Biochemist: The target is the DNA repair protein RadC from Sphingomonadales.

Target sequence: MTMLHALRTQLGQTPILSTSEALTNYLFASMAYNAIEHLRVLFLNSTNRLLRDEVMARGTVNQAPLYPREILKRALELGATALIVVHNHPSGDPTPCQADVKATAHLAAAARALDIAVHDHLIVARTGWRSLRAEGLI

Starting nanobody, numbered sequentially: QVQLVESGGGLVQPGGRLRLSCAASGFTFSEAHMQWYRQSPGTERELVAAITPRGTRTDYGDSVKGRFTISRDNAKTTVYLEMNSLKPEDTATYYCSASDAYGEYWGRGTQVTVSS

This is the structural model for those sequences.
Amino acid sequence: MTMLHALRTQLGQTPILSTSEALTNYLFASMAYNAIEHLRVLFLNSTNRLLRDEVMARGTVNQAPLYPREILKRALELGATALIVVHNHPSGDPTPCQADVKATAHLAAAARALDIAVHDHLIVARTGWRSLRAEGLI
Amino acid sequence: QVQLVESGGGLVQPGGRLRLSCAASGFTFSEAHMQWYRQSPGTERELVAAITPRGTRTDYGDSVKGRFTISRDNAKTTVYLEMNSLKPEDTATYYCSASDAYGEYWGRGTQVTVSS
Repeated sequence: MTMLHALRTQLGQTPILSTSEALTNYLFASMAYNAIEHLRVLFLNSTNRLLRDEVMARGTVNQAPLYPREILKRALELGATALIVVHNHPSGDPTPCQADVKATAHLAAAARALDIAVHDHLIVARTGWRSLRAEGLI
Repeated sequence: QVQLVESGGGLVQPGGRLRLSCAASGFTFSEAHMQWYRQSPGTERELVAAITPRGTRTDYGDSVKGRFTISRDNAKTTVYLEMNSLKPEDTATYYCSASDAYGEYWGRGTQVTVSS
């Protein structure tokens, strides 16, 4: 709790970048050991500062769904103009699958129509994390 | 290499007008949020205006709202700041800034001086 609280506080002090150590340390501490998949969205303003950090969906023992309508509805409510999508793999393997890539592309297309940027999709697991953008998948 | 080059600053009398331009290169301009910041000596840098990648949403600092207008031309990879009804307190170095998925980028700034 104390370490997670300190990591969360650090995020609020600077712009959020999907490859930053501050963000990846926070996400690892909060999600890497979850027993089920959580889909989390970081809602950002136009200068990449964090407006909200929310879990948008959970799986039971299966993948958490990515629902563009619900994510974009929330983004509009918050005044967000950029997003980072995050989910964990309880298996311990952060490797993106085609379903992740396809769902992210669908979200990005819908978000772009509303002038909202999807900066990245991060996958977090016990063994590490992967960025779809860094891997050229989005 | 990312470059942001501001122009259009200068000396102007109170009540006057200026138009700042910022020419951008080295990144995907049409996917970046663009901003103008300003800073006076001894103060913190403050956000003046921001605009979304497609230009459908703009935000302004309270002290400039109604007087300044941000716009962008994605075909020319340029962002503008139209400044009207200028006041001595608008005197500052104005910086163009961009934010995208990879980070933030800054210009070198252009000086605006409002003085009689």

All structures and binding effects discussed here are computed predictions, not measurements.

Biochemist: What does S99A+G103S do to the nanobody?

Structural biologist: Predicted binding is weaker. In CDR3, Ser99 grazes the target's Ser46, Thr47 and Asn48, while alanine reaches only Asn48. Position 103 skims the target's Leu17 either way. The binder's Ala101 leaves the target's Arg133 and gains hydrogen bonds to Ser18, so the contacts give no clear cause.

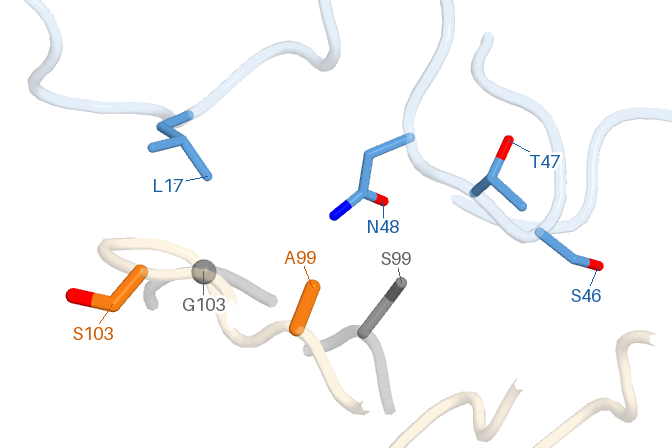
S99A+G103S near the target's Leu17, Ser46, Thr47 and Asn48, with old side chains gray, new ones orange and target residues blue. The close-ups each come from a single predicted structure, whose polar contacts are dashed; the description keeps to bonds found in a majority of the models.

Biochemist: And T52R+R54K, in CDR2?

Structural biologist: It ranks far worse, with no reliable binding arrangement. Thr52 normally rests against the target's Thr81 and hydrogen-bonds to its Asp115, while Arg54 contacts Asp115 and the backbone of Arg112. Arginine may be too long for position 52, and lysine offers fewer hydrogen-bonding options at 54.

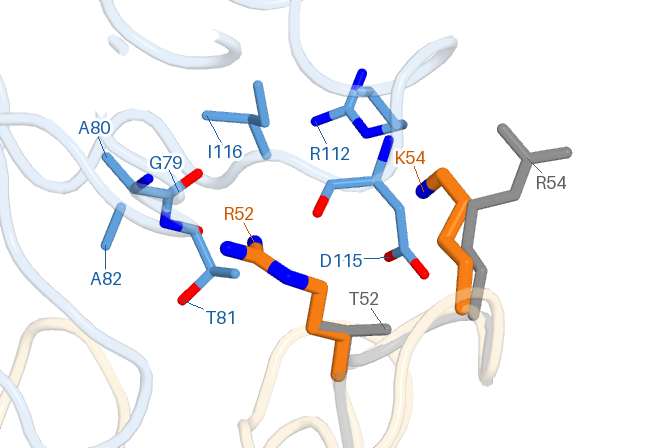
T52R+R54K overlaid on the earlier pose, near the target's Thr81, Arg112 and Asp115.

Biochemist: How about T52Q+S99T?

Structural biologist: This is a much poorer predicted binder, and its placement is uncertain. Glutamine can hydrogen-bond, but perhaps overshoots the target's Asp115. Threonine at 99 adds a methyl beside the target's Ser46 to Asn48 loop. Either could contribute.

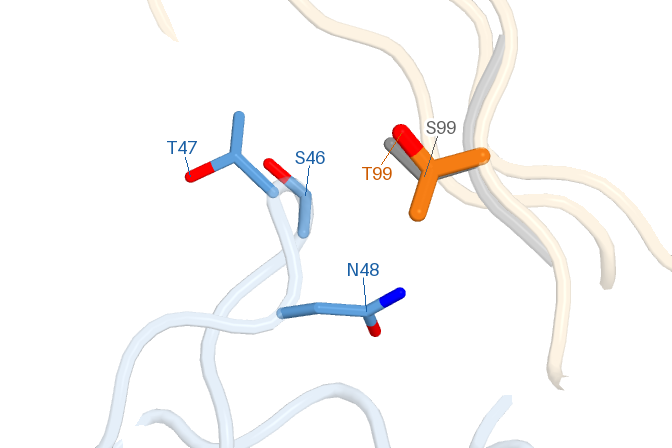
S99T overlaid on the earlier pose, beside the target's Ser46, Thr47 and Asn48.

Biochemist: What happens with Q35I+G103L?

Structural biologist: Together they are predicted to be harmless, with no gain, so the starting design remains the running best. In CDR1, Ile35 keeps glutamine's packing on the target's Thr47 but loses its hydrogen bond to the Ser46 backbone. Leu103 makes no lasting contact. New links from the binder's Ser99 to the target's Asn48, and from Asp100 to Arg133, may compensate.

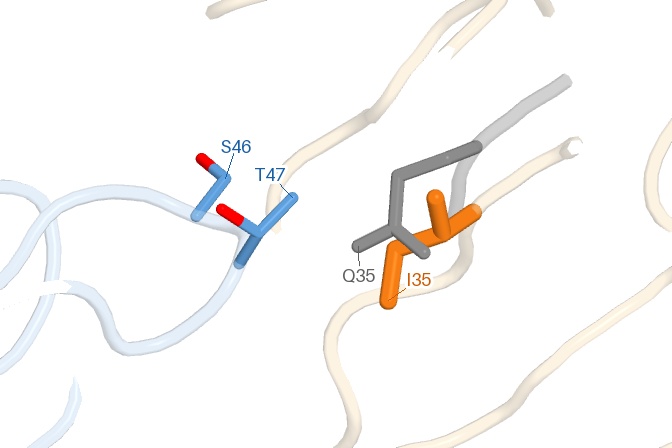
Q35I beside the target's Ser46 and Thr47.

Biochemist: What about T52N+D100T?

Structural biologist: Predicted binding is far weaker, and no dependable complex emerges. In CDR3, Asp100 bonds to the target's Asn48 through its backbone, which threonine could also do. That makes me suspect position 52, where asparagine lacks threonine's hydroxyl and methyl.

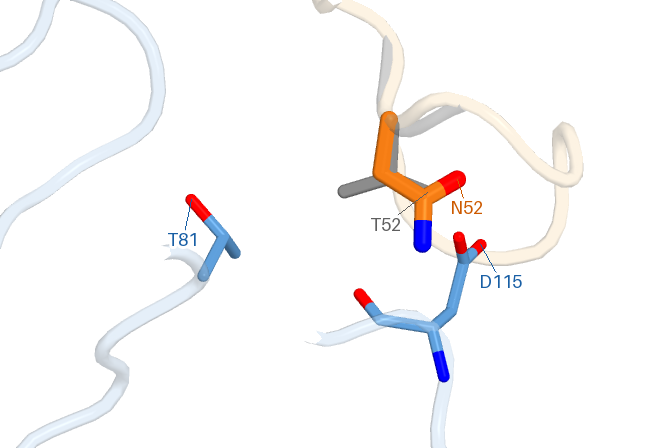
T52N overlaid on the earlier pose, by the target's Thr81 and Asp115.

Biochemist: And T52L+Y102W?

Structural biologist: It is expected to be a much weaker binder, again without a trustworthy pose. Leucine's side chain cannot hydrogen-bond to the target's Asp115. Tryptophan also enlarges the CDR3 ring that lies against the target's Arg133, so the cause isn't isolated.

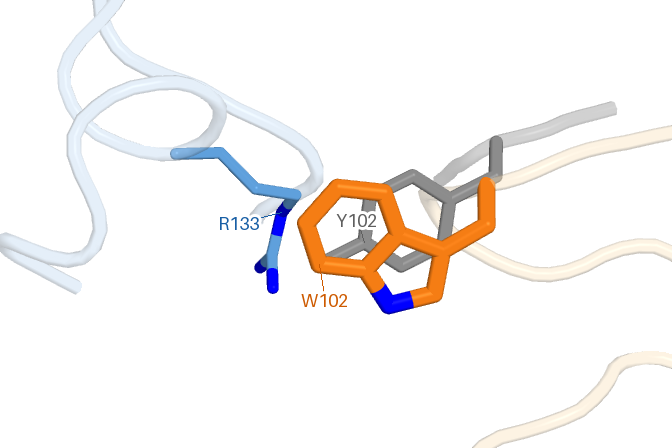
Y102W overlaid on the earlier pose, next to the target's Arg133.

Biochemist: How does R57Y+D100V fare?

Structural biologist: It ranks about the same and isn't kept. In CDR2, Arg57 leans on the target's Gly79, whereas tyrosine leans on Thr81. Val100 preserves the backbone bond to the target's Asn48, suggesting that the acid at 100 is dispensable.

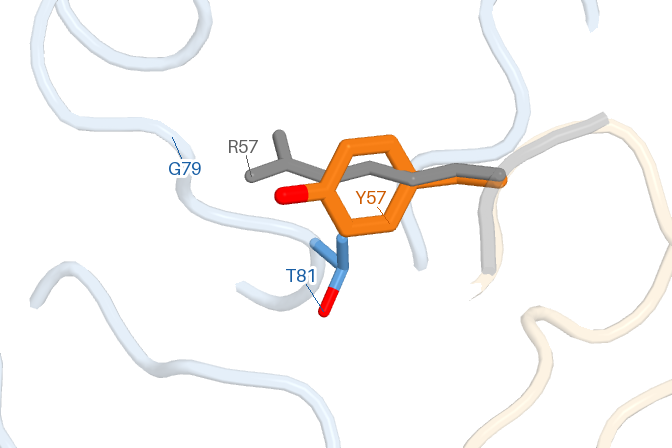
R57Y near the target's Gly79 and Thr81.

Biochemist: What does H33F+D100N give?

Structural biologist: A far poorer predicted binder, with no convincing docked position. In CDR1, His33 sits against the target's Ser46 and Thr81, hydrogen-bonding to the latter's side chain and backbone. Phenylalanine keeps a ring but cannot make those bonds. That seems a likelier cause than Asn100, since valine was tolerated there.

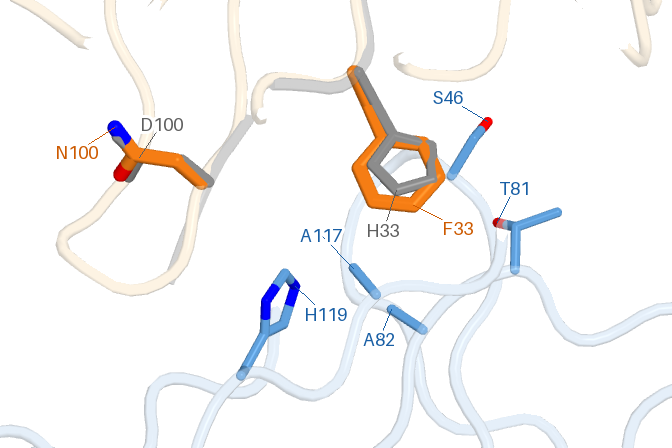
H33F+D100N overlaid on the earlier pose, near the target's Ser46, Thr81 and His119.

Biochemist: What about T56L+D100L?

Structural biologist: Predicted binding is stronger, and this becomes the running best. In CDR2, Leu56 gives up threonine's side-chain hydrogen bond to the target's Asp115 but keeps the backbone bond and packing. Leu100 retains the backbone bond to the target's Asn48. The binder's Thr52 now packs against Asp115 too, while Tyr102 leaves the target's Arg133. A snugger fit around Asp115 may help, though neither edit can take sole credit.

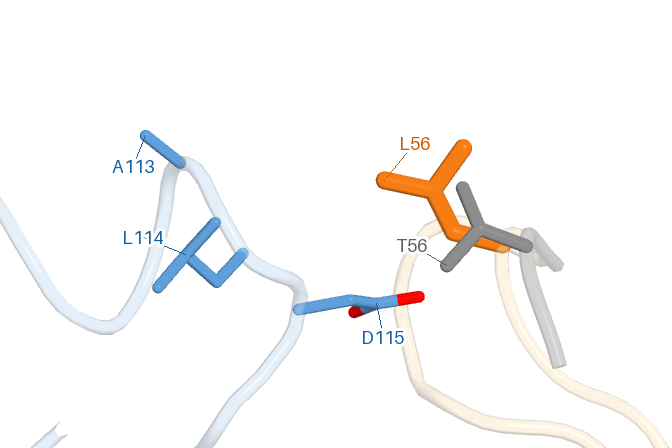
T56L beside the target's Ala113, Leu114 and Asp115.

Biochemist: And H33Q+P53V on that background?

Structural biologist: The pair is predicted to be helpful and joins the running best. Gln33 keeps histidine's packing and a hydrogen bond to the target's Thr81, and adds bonds to Asn48 and the Asn45 backbone. Its flexible amide, both donor and acceptor, probably suits this polar patch. In CDR2, Pro53 only brushes the target's Asp115, whereas valine packs against Ala117. Elsewhere, the binder's Glu31 gains a salt bridge to the target's Arg133, Ser30 bonds to Arg112 and framework Leu47 meets Thr47, although Gly55 loses its bond to Asp115.

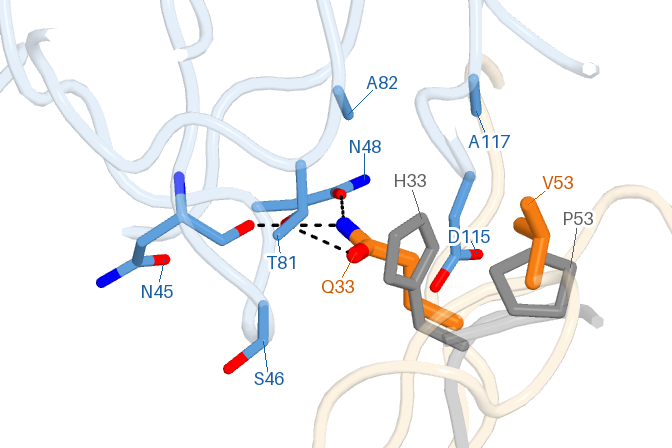
H33Q+P53V near the target's Asn45, Ser46, Asn48, Thr81, Asp115 and Ala117.

Biochemist: How does R57D+Y102W compare?

Structural biologist: It ranks worse. Arg57 now reaches the target's Gly79 backbone and Thr81. Aspartate loses both, keeping only the backbone bond to Asp115, and brings a negative charge near that acid. Trp102 packs on the target's Arg133, where tyrosine merely grazed Leu17, but this apparently doesn't offset the losses.

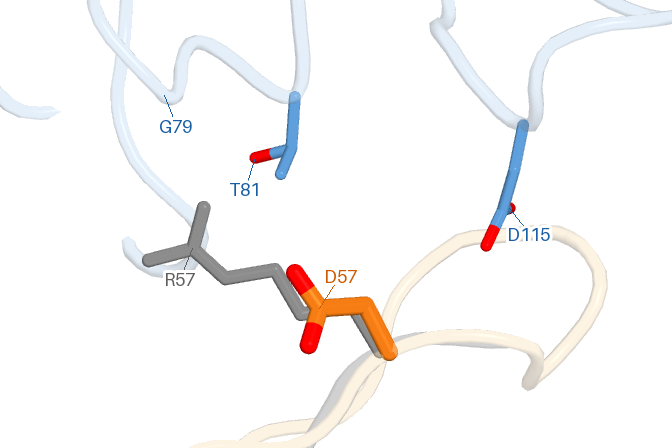
R57D near the target's Gly79, Thr81 and Asp115.

Biochemist: What happens with S30G+T52N?

Structural biologist: Predicted binding is much weaker. In CDR1, Gly30 preserves the backbone bond to the target's Arg112. Asn52 still packs on the target's Thr81 and Asp115, but bonds to the Asp115 backbone instead of its side chain. The binder's Arg54 loses its packing on Asp115 and lies near the like-charged Arg112. Every variant replacing Thr52 fares badly, which suggests a precise fit there, though each carries a second edit.

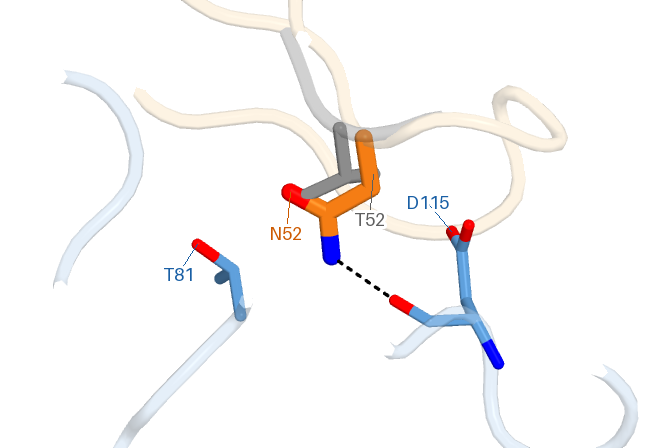
T52N beside the target's Thr81 and Asp115.

Biochemist: And Q33H+L56T?

Structural biologist: Restoring these starting residues is predicted to be very harmful. Thr56 regains its side-chain bond to the target's Asp115, but His33 loses glutamine's bonds to Asn45, Asn48 and the Thr81 side chain. The binder's Leu47 and Ala50 also come away from the target's Thr47 and Ser46.

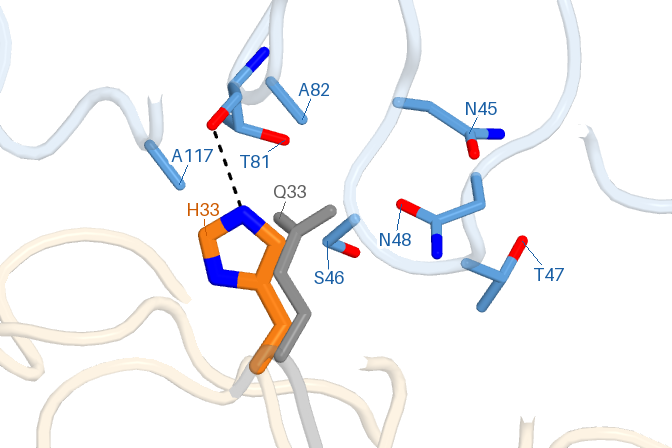
Q33H among the target's Asn45, Ser46, Asn48 and Thr81.

Biochemist: What about Q33H+V53L?

Structural biologist: This too ranks far worse. Leu53 keeps the packing on the target's Ala117 and adds a backbone bond to Asp115, while the binder's Arg57 loses one. His33 forfeits the same bonds as before, and the binder's Leu47 and Ala50 again lose contact. The shared losses point to glutamine's importance at 33.

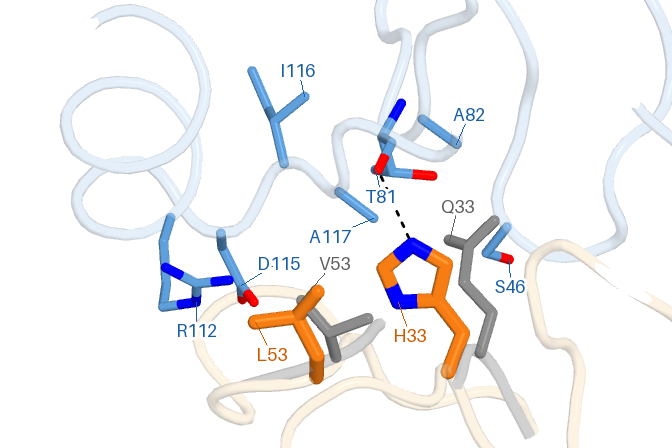
Q33H+V53L near the target's Ser46, Thr81, Asp115 and Ala117.

Biochemist: How does A50I+A101P do?

Structural biologist: It is expected to be a far weaker binder, with no credible pose. In CDR2, Ala50 fits against the target's Ser46, where isoleucine may be too bulky. In CDR3, Ala101 touches the target's His119 and bonds to Ser18 through its backbone. Proline lacks an amide hydrogen and restricts the loop, so either edit could be responsible.

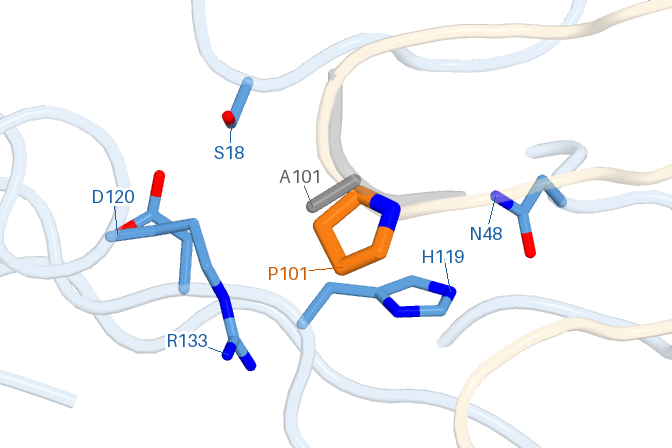
A101P overlaid on the earlier pose, near the target's Ser18, His119 and Arg133.

Biochemist: And A32Y+A101V?

Structural biologist: It is a better predicted binder and becomes the running best. In CDR1, Ala32 has no steady contact, and tyrosine only brushes the target's His119 and Arg133. Val101 trades the target's Ser18 and His119 for a backbone bond to Thr19 and packing on the helical Arg133 and Ala134. The binder's Tyr102 also reaches Ala134, while Leu100 loses its bond to Asn48. Added nonpolar contact with that helix plausibly helps, though the edits aren't separated.

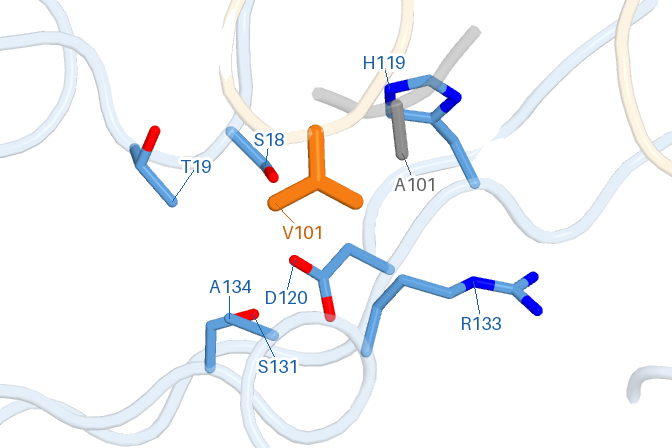
A101V near the target's Ser18, Thr19, His119, Arg133 and Ala134.

Biochemist: Which design comes out on top?

Structural biologist: That one, carrying A32Y+H33Q+P53V+T56L+D100L+A101V. It ranks far better than the start, and its interface is confidently predicted.

Its sequence is: QVQLVESGGGLVQPGGRLRLSCAASGFTFSEYQMQWYRQSPGTERELVAAITVRGLRTDYGDSVKGRFTISRDNAKTTVYLEMNSLKPEDTATYYCSASLVYGEYWGRGTQVTVSS

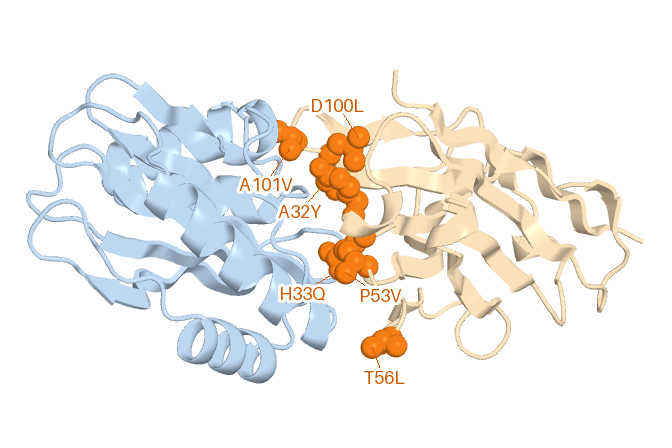
The whole final complex, with the target pale blue, the binder pale orange and side chains that differ from the start as orange spheres.

Biochemist: So what does this target want from a binder?

Structural biologist: The predictions favor a close fit at three patches. The target's Asp115 is held by CDR2, with a small hydroxyl-bearing threonine at 52 and backbone bonds from Arg54, Leu56 and Arg57. The two arginines also reach the target's Arg112 and Gly79, respectively.

The target's Asn45 to Asn48 loop and Thr81 favor a flexible hydrogen-bonding glutamine at binder position 33, supported by small residues at 50 and 99. Around the target's Arg133 and Ala134, the favored design offers an acid at 31, a compact hydrophobic residue at 101 and an aromatic at 102. Hydrophobic side chains also appear welcome at binder positions 53, 56 and 100.

The predictions argue against replacing Thr52, putting a ring at 33 or an acid at 57, and combining bulk at 50 with proline at 101. Because all edits come in pairs, these preferences remain inferences, best supported at 33 and 52.